The target is a formate dehydrogenase from a Myxococcales bacterium, possibly just one domain of the protein. Its binding site is an arginine-rich surface of helices, strands and loops, with hydrophobic patches among the charges.

Target sequence: MARVLGKSLQGMLESVAKAGEPRNLERDRAHRALKRCGEEVDAGRLARAVQRALGYVPPRALPLLAERAGLTAESLLTRLEALEEIRLEPECQQRIEICSGRTCARRGGAKLIRLARGTLGVNMFETTPGQQIRLEPFRCFGQCARAPNIRMNGVIQGAMTEKRFGLLLGLLGRGKR

The starting design is a 74-residue minibinder that meets the target mainly through the first of its three helices.

Starting sequence: GYLVFSDEEGSLEEDLDDAEEDLEDYAFMMVYNAREDPEDAAESLRELEREAERDPRAQRVFAEAIRALRRLAQ

The two are predicted to dock like this:
């Protein structure tokens, strides 16, 4: 089990560093979903395939969809907004954002990310299947007097510790029941 | 669990593994933050380079992040 997320961070860093081709980021996952669609070019069906794989249609998938469907990005958005089942925002009951600014990173933010990934079984930019908990970074404005910070369902909580965060993560898992 | 021996030496291997994962997630945060705000890239780069000079684990773990930050700081 030591290799569960073994080199996934390094893969994520490489993906982020290669702008526009993040391996674990939403564009890359959408690209793989579209490759499974074979010769399909219908925008609605392509969008549903992306949504099935990622839980929604992220902004980074839109250029891929538009190119595949032969539409401009604007025409694609108009068509997708008309489809009731297409979600352009992440579908989740809970959203956890971990501040990724330099001050928060230095004051233990990395440990919070590791704890969240281990506890939830997902990487950044992923959502748990059964509990609908989404894990994301967010950029803070720097000089956070109460680092490290998280934002949980829109509420910022500062001076976060591993123990307190672990408790919060446990409560979120049980809150869906 | 609570260990019997000193945690300074008896848990060095475990500390190194945890430290590497922390360094990996730290590097992720620095690159992500610089992607969101390129004005921070140069300072983030210097911070990672400084840690890499002090710590062979950081030198190894930060290598990719440092390359990415150099591109963002151009």

All structures and effects here come from comparing computational predictions, and none is measured. Each trial changes the template, meaning the best design so far, and is judged against it.

## Trial 1

Q: What follows from E9D and R71Q in the binder?

A: The pair is predicted to be beneficial, and both changes enter the template. Binder position 9, in a loop, makes no lasting target contact as Glu or Asp. Arg71, in helix 3, only grazes target Ala17, and Gln loses even that. The binder repositions, but these contacts do not explain the gain.

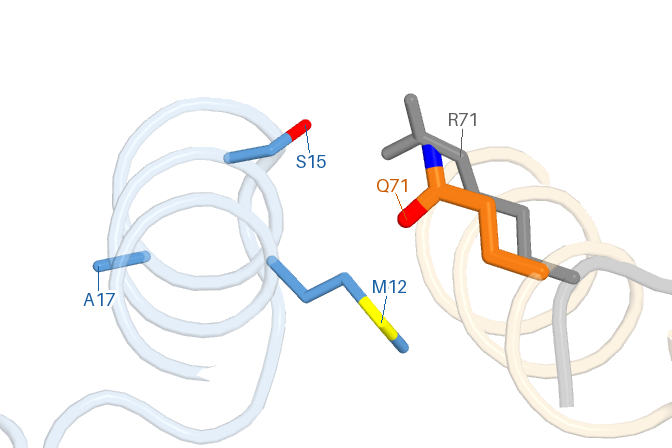
R71Q near target Met12, Ser15 and Ala17, with the old side chain gray, the new one orange and target residues blue. Throughout, dashed lines are the polar contacts of just the one model drawn; only those that persist from model to model count as bonds in the text.

## Trial 2

Q: How does the design respond to M29Y with E64R?

A: Computed binding goes down sharply, and the pair is dropped. Binder Met29, in helix 1, nestles against target Ser100, Ala105, Gly109, Ala110 and Ile113, while Glu64, in helix 3, brushes target Glu21. The variant cannot be placed reliably. A rigid ring may not fit where flexible Met does, but the charge reversal at 64 could also be responsible.

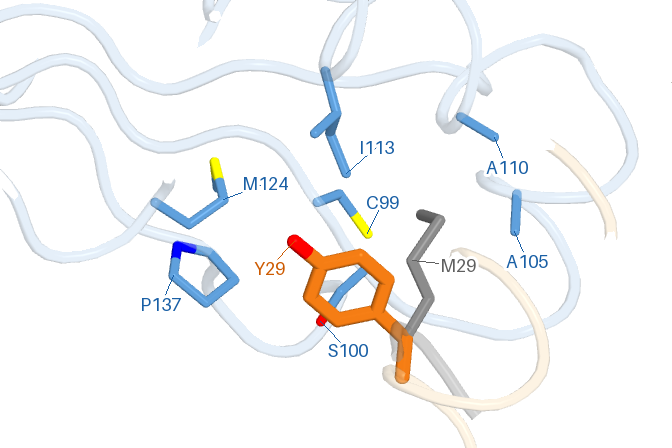
M29Y with target Ser100, Ala105, Ala110 and Ile113.

## Trial 3

Q: What does I66K do in helix 3?

A: It is predicted to be highly deleterious and is not kept. Binder Ile66 has no regular contact with the target, yet the Lys variant has no dependable binding position. Replacing a hydrophobic side chain with a charged one may disturb the binder's own fold.

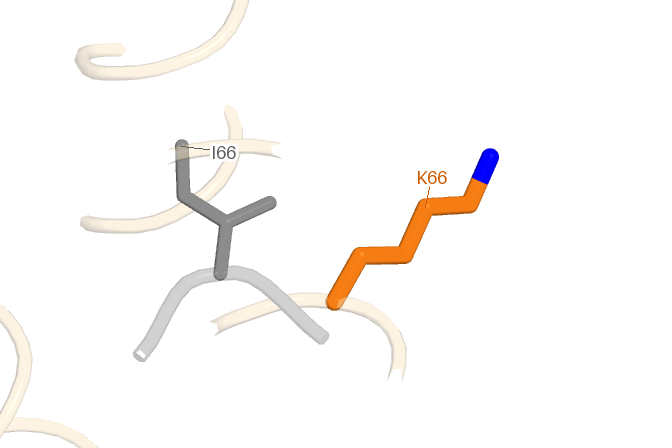
I66K, with no target residue close enough to draw.

## Trial 4

Q: What is the effect of E36A in helix 1?

A: The change is predicted to be harmful, so Glu stays. Binder Glu36 forms a salt bridge with target Arg60 and lies against target Arg139. With Ala, the docking becomes uncertain, plausibly because a methyl group offers these arginines neither charge nor reach.

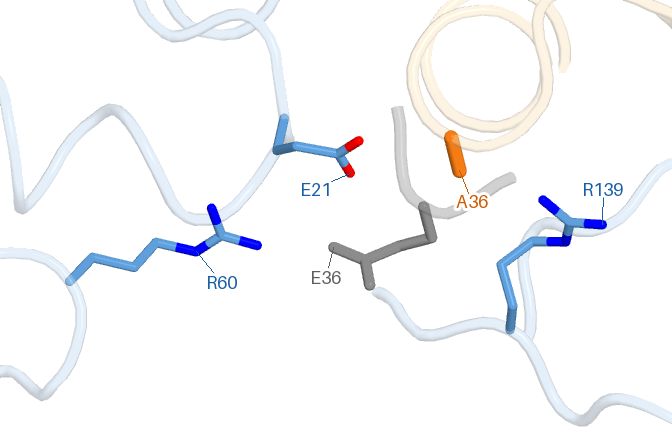
E36A with target Glu21, Arg60 and Arg139.

## Trial 5

Q: How does Y32M fare?

A: Computed binding falls steeply, and the template keeps Tyr. In helix 1, binder Tyr32 rests against target Ser100, Pro137, Phe138 and Arg139. The Met variant yields no trustworthy complex. Met is hydrophobic too, so this patch probably favors the broad, flat face of a ring.

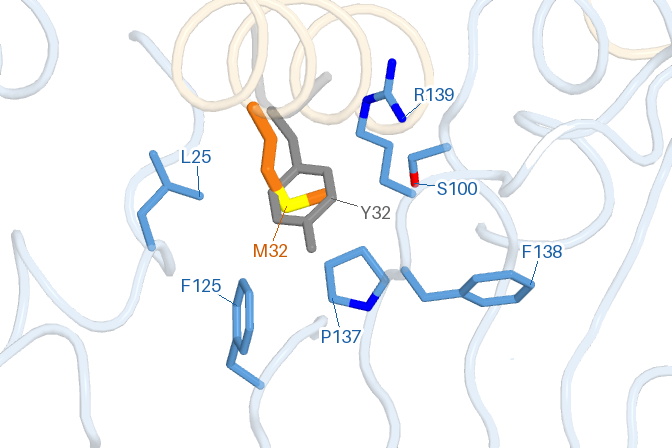
Y32M, laid onto the template's pose, with target Ser100, Pro137, Phe138 and Arg139.

## Trial 6

Q: What happens with E64A?

A: It is predicted to be very harmful and is discarded. Binder Glu64 only skims target Glu21, which does not explain why the Ala variant cannot be docked with confidence. Its negative charge may matter to the binder's fold or to attraction toward this basic target. The result also cautions against blaming M29Y alone in trial 2.

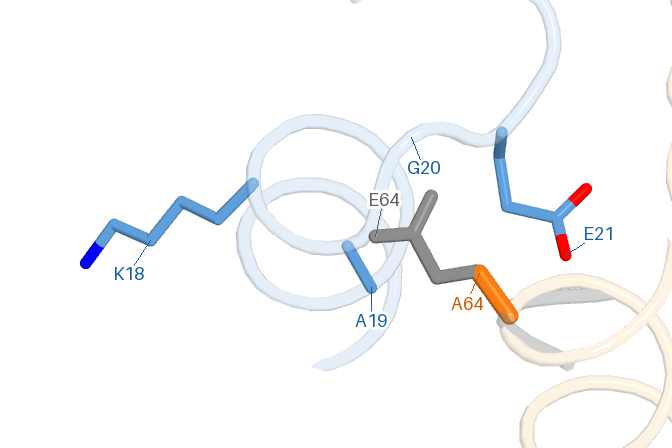
E64A, laid onto the template's pose, with target Lys18, Ala19, Gly20 and Glu21.

## Trial 7

Q: What comes of pairing F28E with N33G in helix 1?

A: Together they are predicted to be strongly deleterious, and neither is kept. Binder Phe28 sits against target Met124 and Pro137, while Asn33 lightly meets target Ser100, Gly101, Arg102 and Arg139. The variant's placement is unreliable. Glu would bring charge to a hydrophobic patch and Gly could loosen the helix, so either may be at fault.

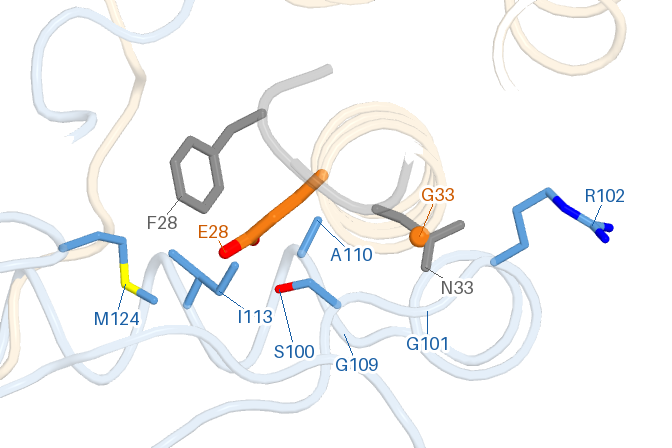
F28E and N33G, laid onto the template's pose, with target Ser100, Gly101, Arg102, Ile113 and Met124.

## Trial 8

Q: What does E47D do in helix 2?

A: It is predicted to be neutral, and the template stands. Binder Glu47 forms salt bridges with target Arg102 and Arg106 and also leans on Arg106. The shorter Asp gives up that packing but keeps the bridges as the binder adjusts, suggesting that charge matters more than length here.

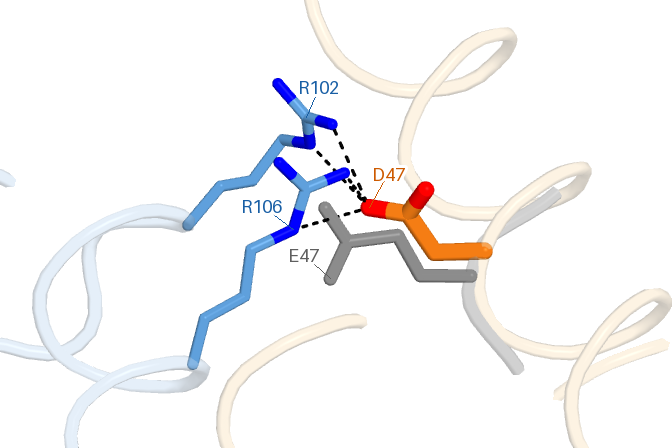
E47D with target Arg102 and Arg106.

## Trial 9

Q: What is the result of S44N in helix 2?

A: Computed binding goes up, and Asn44 joins the template. Binder Ser44 hardly reaches target Arg102, whereas the longer Asn lies against it and forms a hydrogen bond, for which its amide oxygen is well suited. As the binder resettles, its Asn33 gains contact with target Ser100 and a hydrogen bond to the backbone of target Arg139. These additions seem to outweigh the lost salt bridge between binder Glu47 and target Arg102.

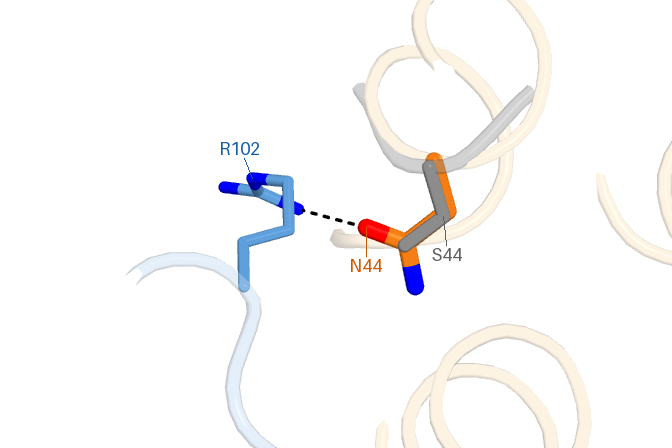
S44N with target Arg102, the old binder laid onto the new pose.

## Trial 10

Q: How do D17A and R67K affect the design?

A: The combination is predicted to be deleterious and is set aside. Neither binder position, 17 in helix 1 or 67 in helix 3, holds a stable target contact before or after. In the altered pose, binder Glu24 meets target Val16 and binder Glu43 forms a salt bridge with target Arg102, so the contacts leave the decline unexplained.

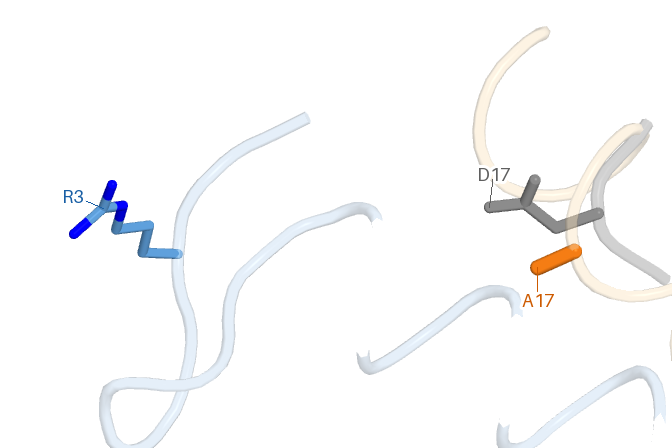
D17A with target Arg3.

## Trial 11

Q: What if helix 1 takes both E24D and E36D?

A: Computed binding drops heavily, so both glutamates remain. In this template, binder Glu24 has no consistent target partner, and Glu36 lies along target Arg139. No convincing complex emerges for the variant. Asp keeps the charge but is shorter and less favorable in helices. Lost reach at 36 would fit trial 4, though neither change is tested alone.

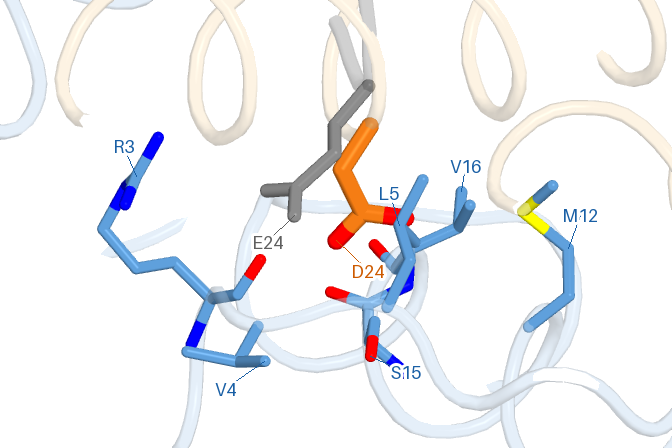
E24D, laid onto the template's pose, with target Arg3, Val4, Leu5, Met12, Ser15 and Val16.

## Trial 12

Q: How does E47R turn out?

A: It is predicted to be harmful, and the template is unchanged. Binder Glu47 lies against target Arg106 and forms a salt bridge with it. Arg loses both interactions and presses a positive charge against target Arg102. The binder moves, losing the packing of its Asp18 with target Arg114 and its Asn33 with target Ser100. Since Asp is tolerated here, charge reversal is the likely cause.

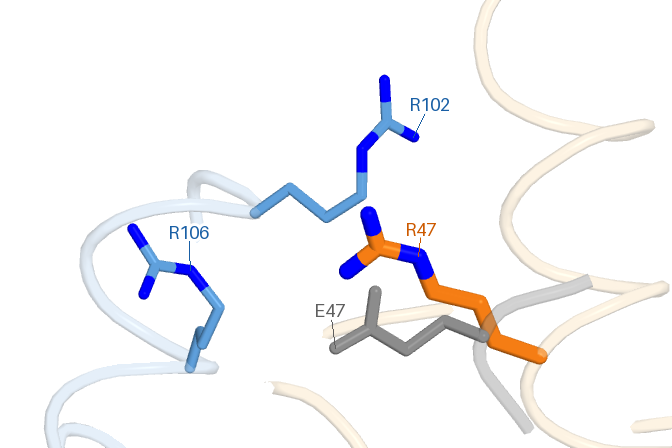
E47R with target Arg102 and Arg106.

## Trial 13

Q: What do D25N and E47D do together?

A: The pair is predicted to be highly beneficial, and both are carried forward. In helix 1, binder Asp25 touches target Ala110 and Ile113 and forms a salt bridge with Arg117. As the binder shifts, Asn keeps the packing and trades the bridge for a hydrogen bond to the Ala110 backbone. Binder Asp47 retains the salt bridge with target Arg106 but no longer packs against it.

An uncharged amide that can donate a hydrogen bond may suit this partly hydrophobic spot. The neutral result for E47D in trial 8 points toward D25N, but that template lacked Asn44, so the credit remains shared.

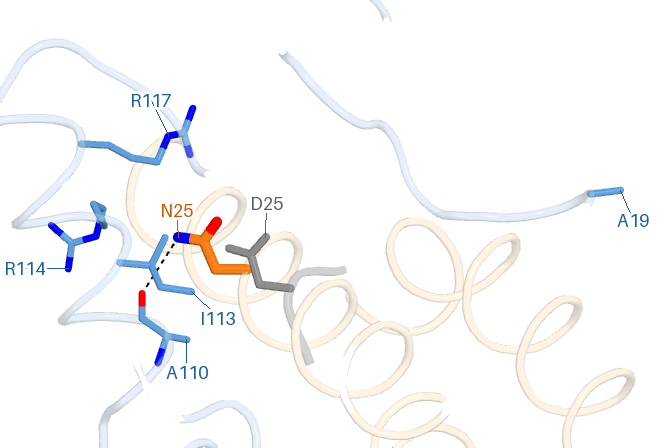
D25N with target Ala110, Ile113, Arg114 and Arg117.

## Trial 14

Q: What is the outcome of M30L with D40E?

A: Computed binding stays about level, and the pair is not adopted. Binder Met30, in helix 1, rests on target Arg102, while Leu only brushes Ser100, Arg102 and Ala105. In helix 2, replacing Asp40 with the longer Glu moves its salt bridge from target Arg102 to Arg139. Binder Asn33 rearranges its hydrogen bonds, binder Glu36 leaves target Arg139, and binder Arg35 comes unfavorably near it. Gains and losses appear to cancel.

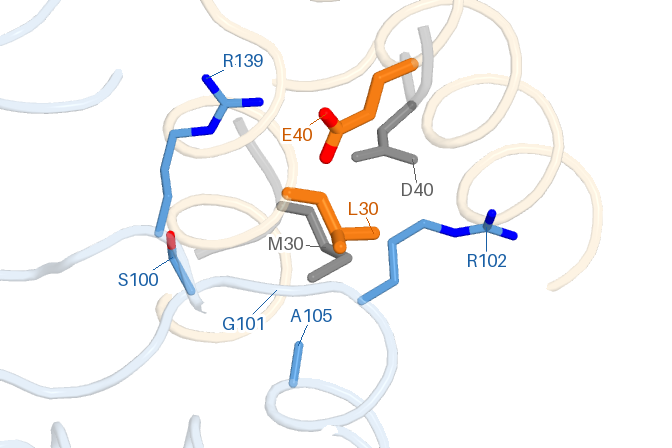
M30L and D40E with target Ser100, Arg102, Ala105 and Arg139.

## Trial 15

Q: Where do N33S and E64D leave the design?

A: They are predicted to be harmless but offer no clear gain, so the template stands. Binder Asn33 touches target Ser100 and hydrogen-bonds to the Arg139 backbone, whereas Ser bonds to the Ser100 backbone. Binder Glu64 grazes target Pro22, and Asp has no persistent partner. Binder Asn44 loses its hydrogen bond to target Arg102, while binder Asp47 gains a salt bridge there and Tyr32 meets target Ser100. Tolerance of Asp64, unlike Ala or Arg, is consistent with a role for negative charge.

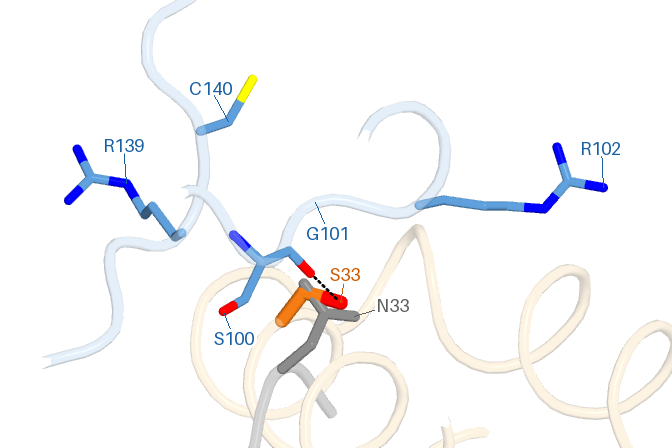
N33S with target Ser100, Gly101, Arg102 and Arg139.

## What the target wants

The best design comes from trial 13 and carries E9D, D25N, S44N, E47D and R71Q. Its interface is modelled confidently, and its predicted binding is far better than that of the starting design.

Final sequence: GYLVFSDEDGSLEEDLDDAEEDLENYAFMMVYNAREDPEDAAENLRDLEREAERDPRAQRVFAEAIRALRQLAQ

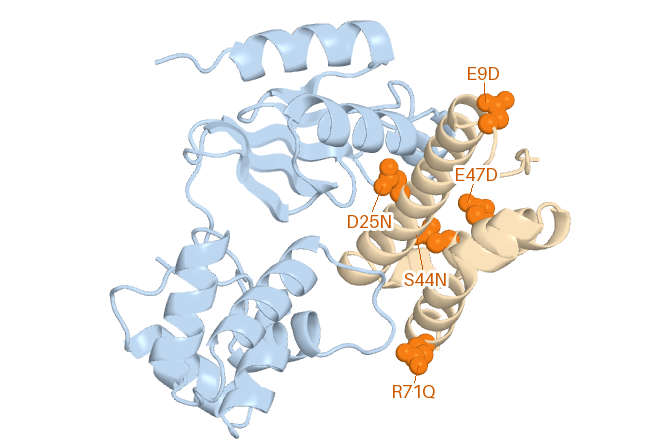
The final complex, with the target pale blue, the binder pale orange and side chains that differ from the start as orange spheres.

The predictions favor a hydrophobic center on helix 1. Binder Phe28 and Tyr32 cover the target patch around Phe125 and Pro137, and Met29 fits against target Ala105, Gly109, Ala110 and Ile113. The evidence is most direct for a ring at 32.

Around that center, they favor acids facing the target's arginines: binder Asp18 and Asp22 at Arg114, Glu21 at Arg117, Glu36 and Asp37 at Arg139, Asp40 at Arg102, and Asp or Glu47 at Arg106. Uncharged hydrogen bonders complete the interface, with binder Asn44 at target Arg102, Asn25 at the Ala110 backbone, and Asn or Ser33 at nearby loop backbone.

The predictions argue against positive charge at binder position 47, trimming Glu36, and replacing Tyr32 with Met. They also favor keeping an acid at 64 and hydrophobic Ile at 66, although both have little or no contact with the target.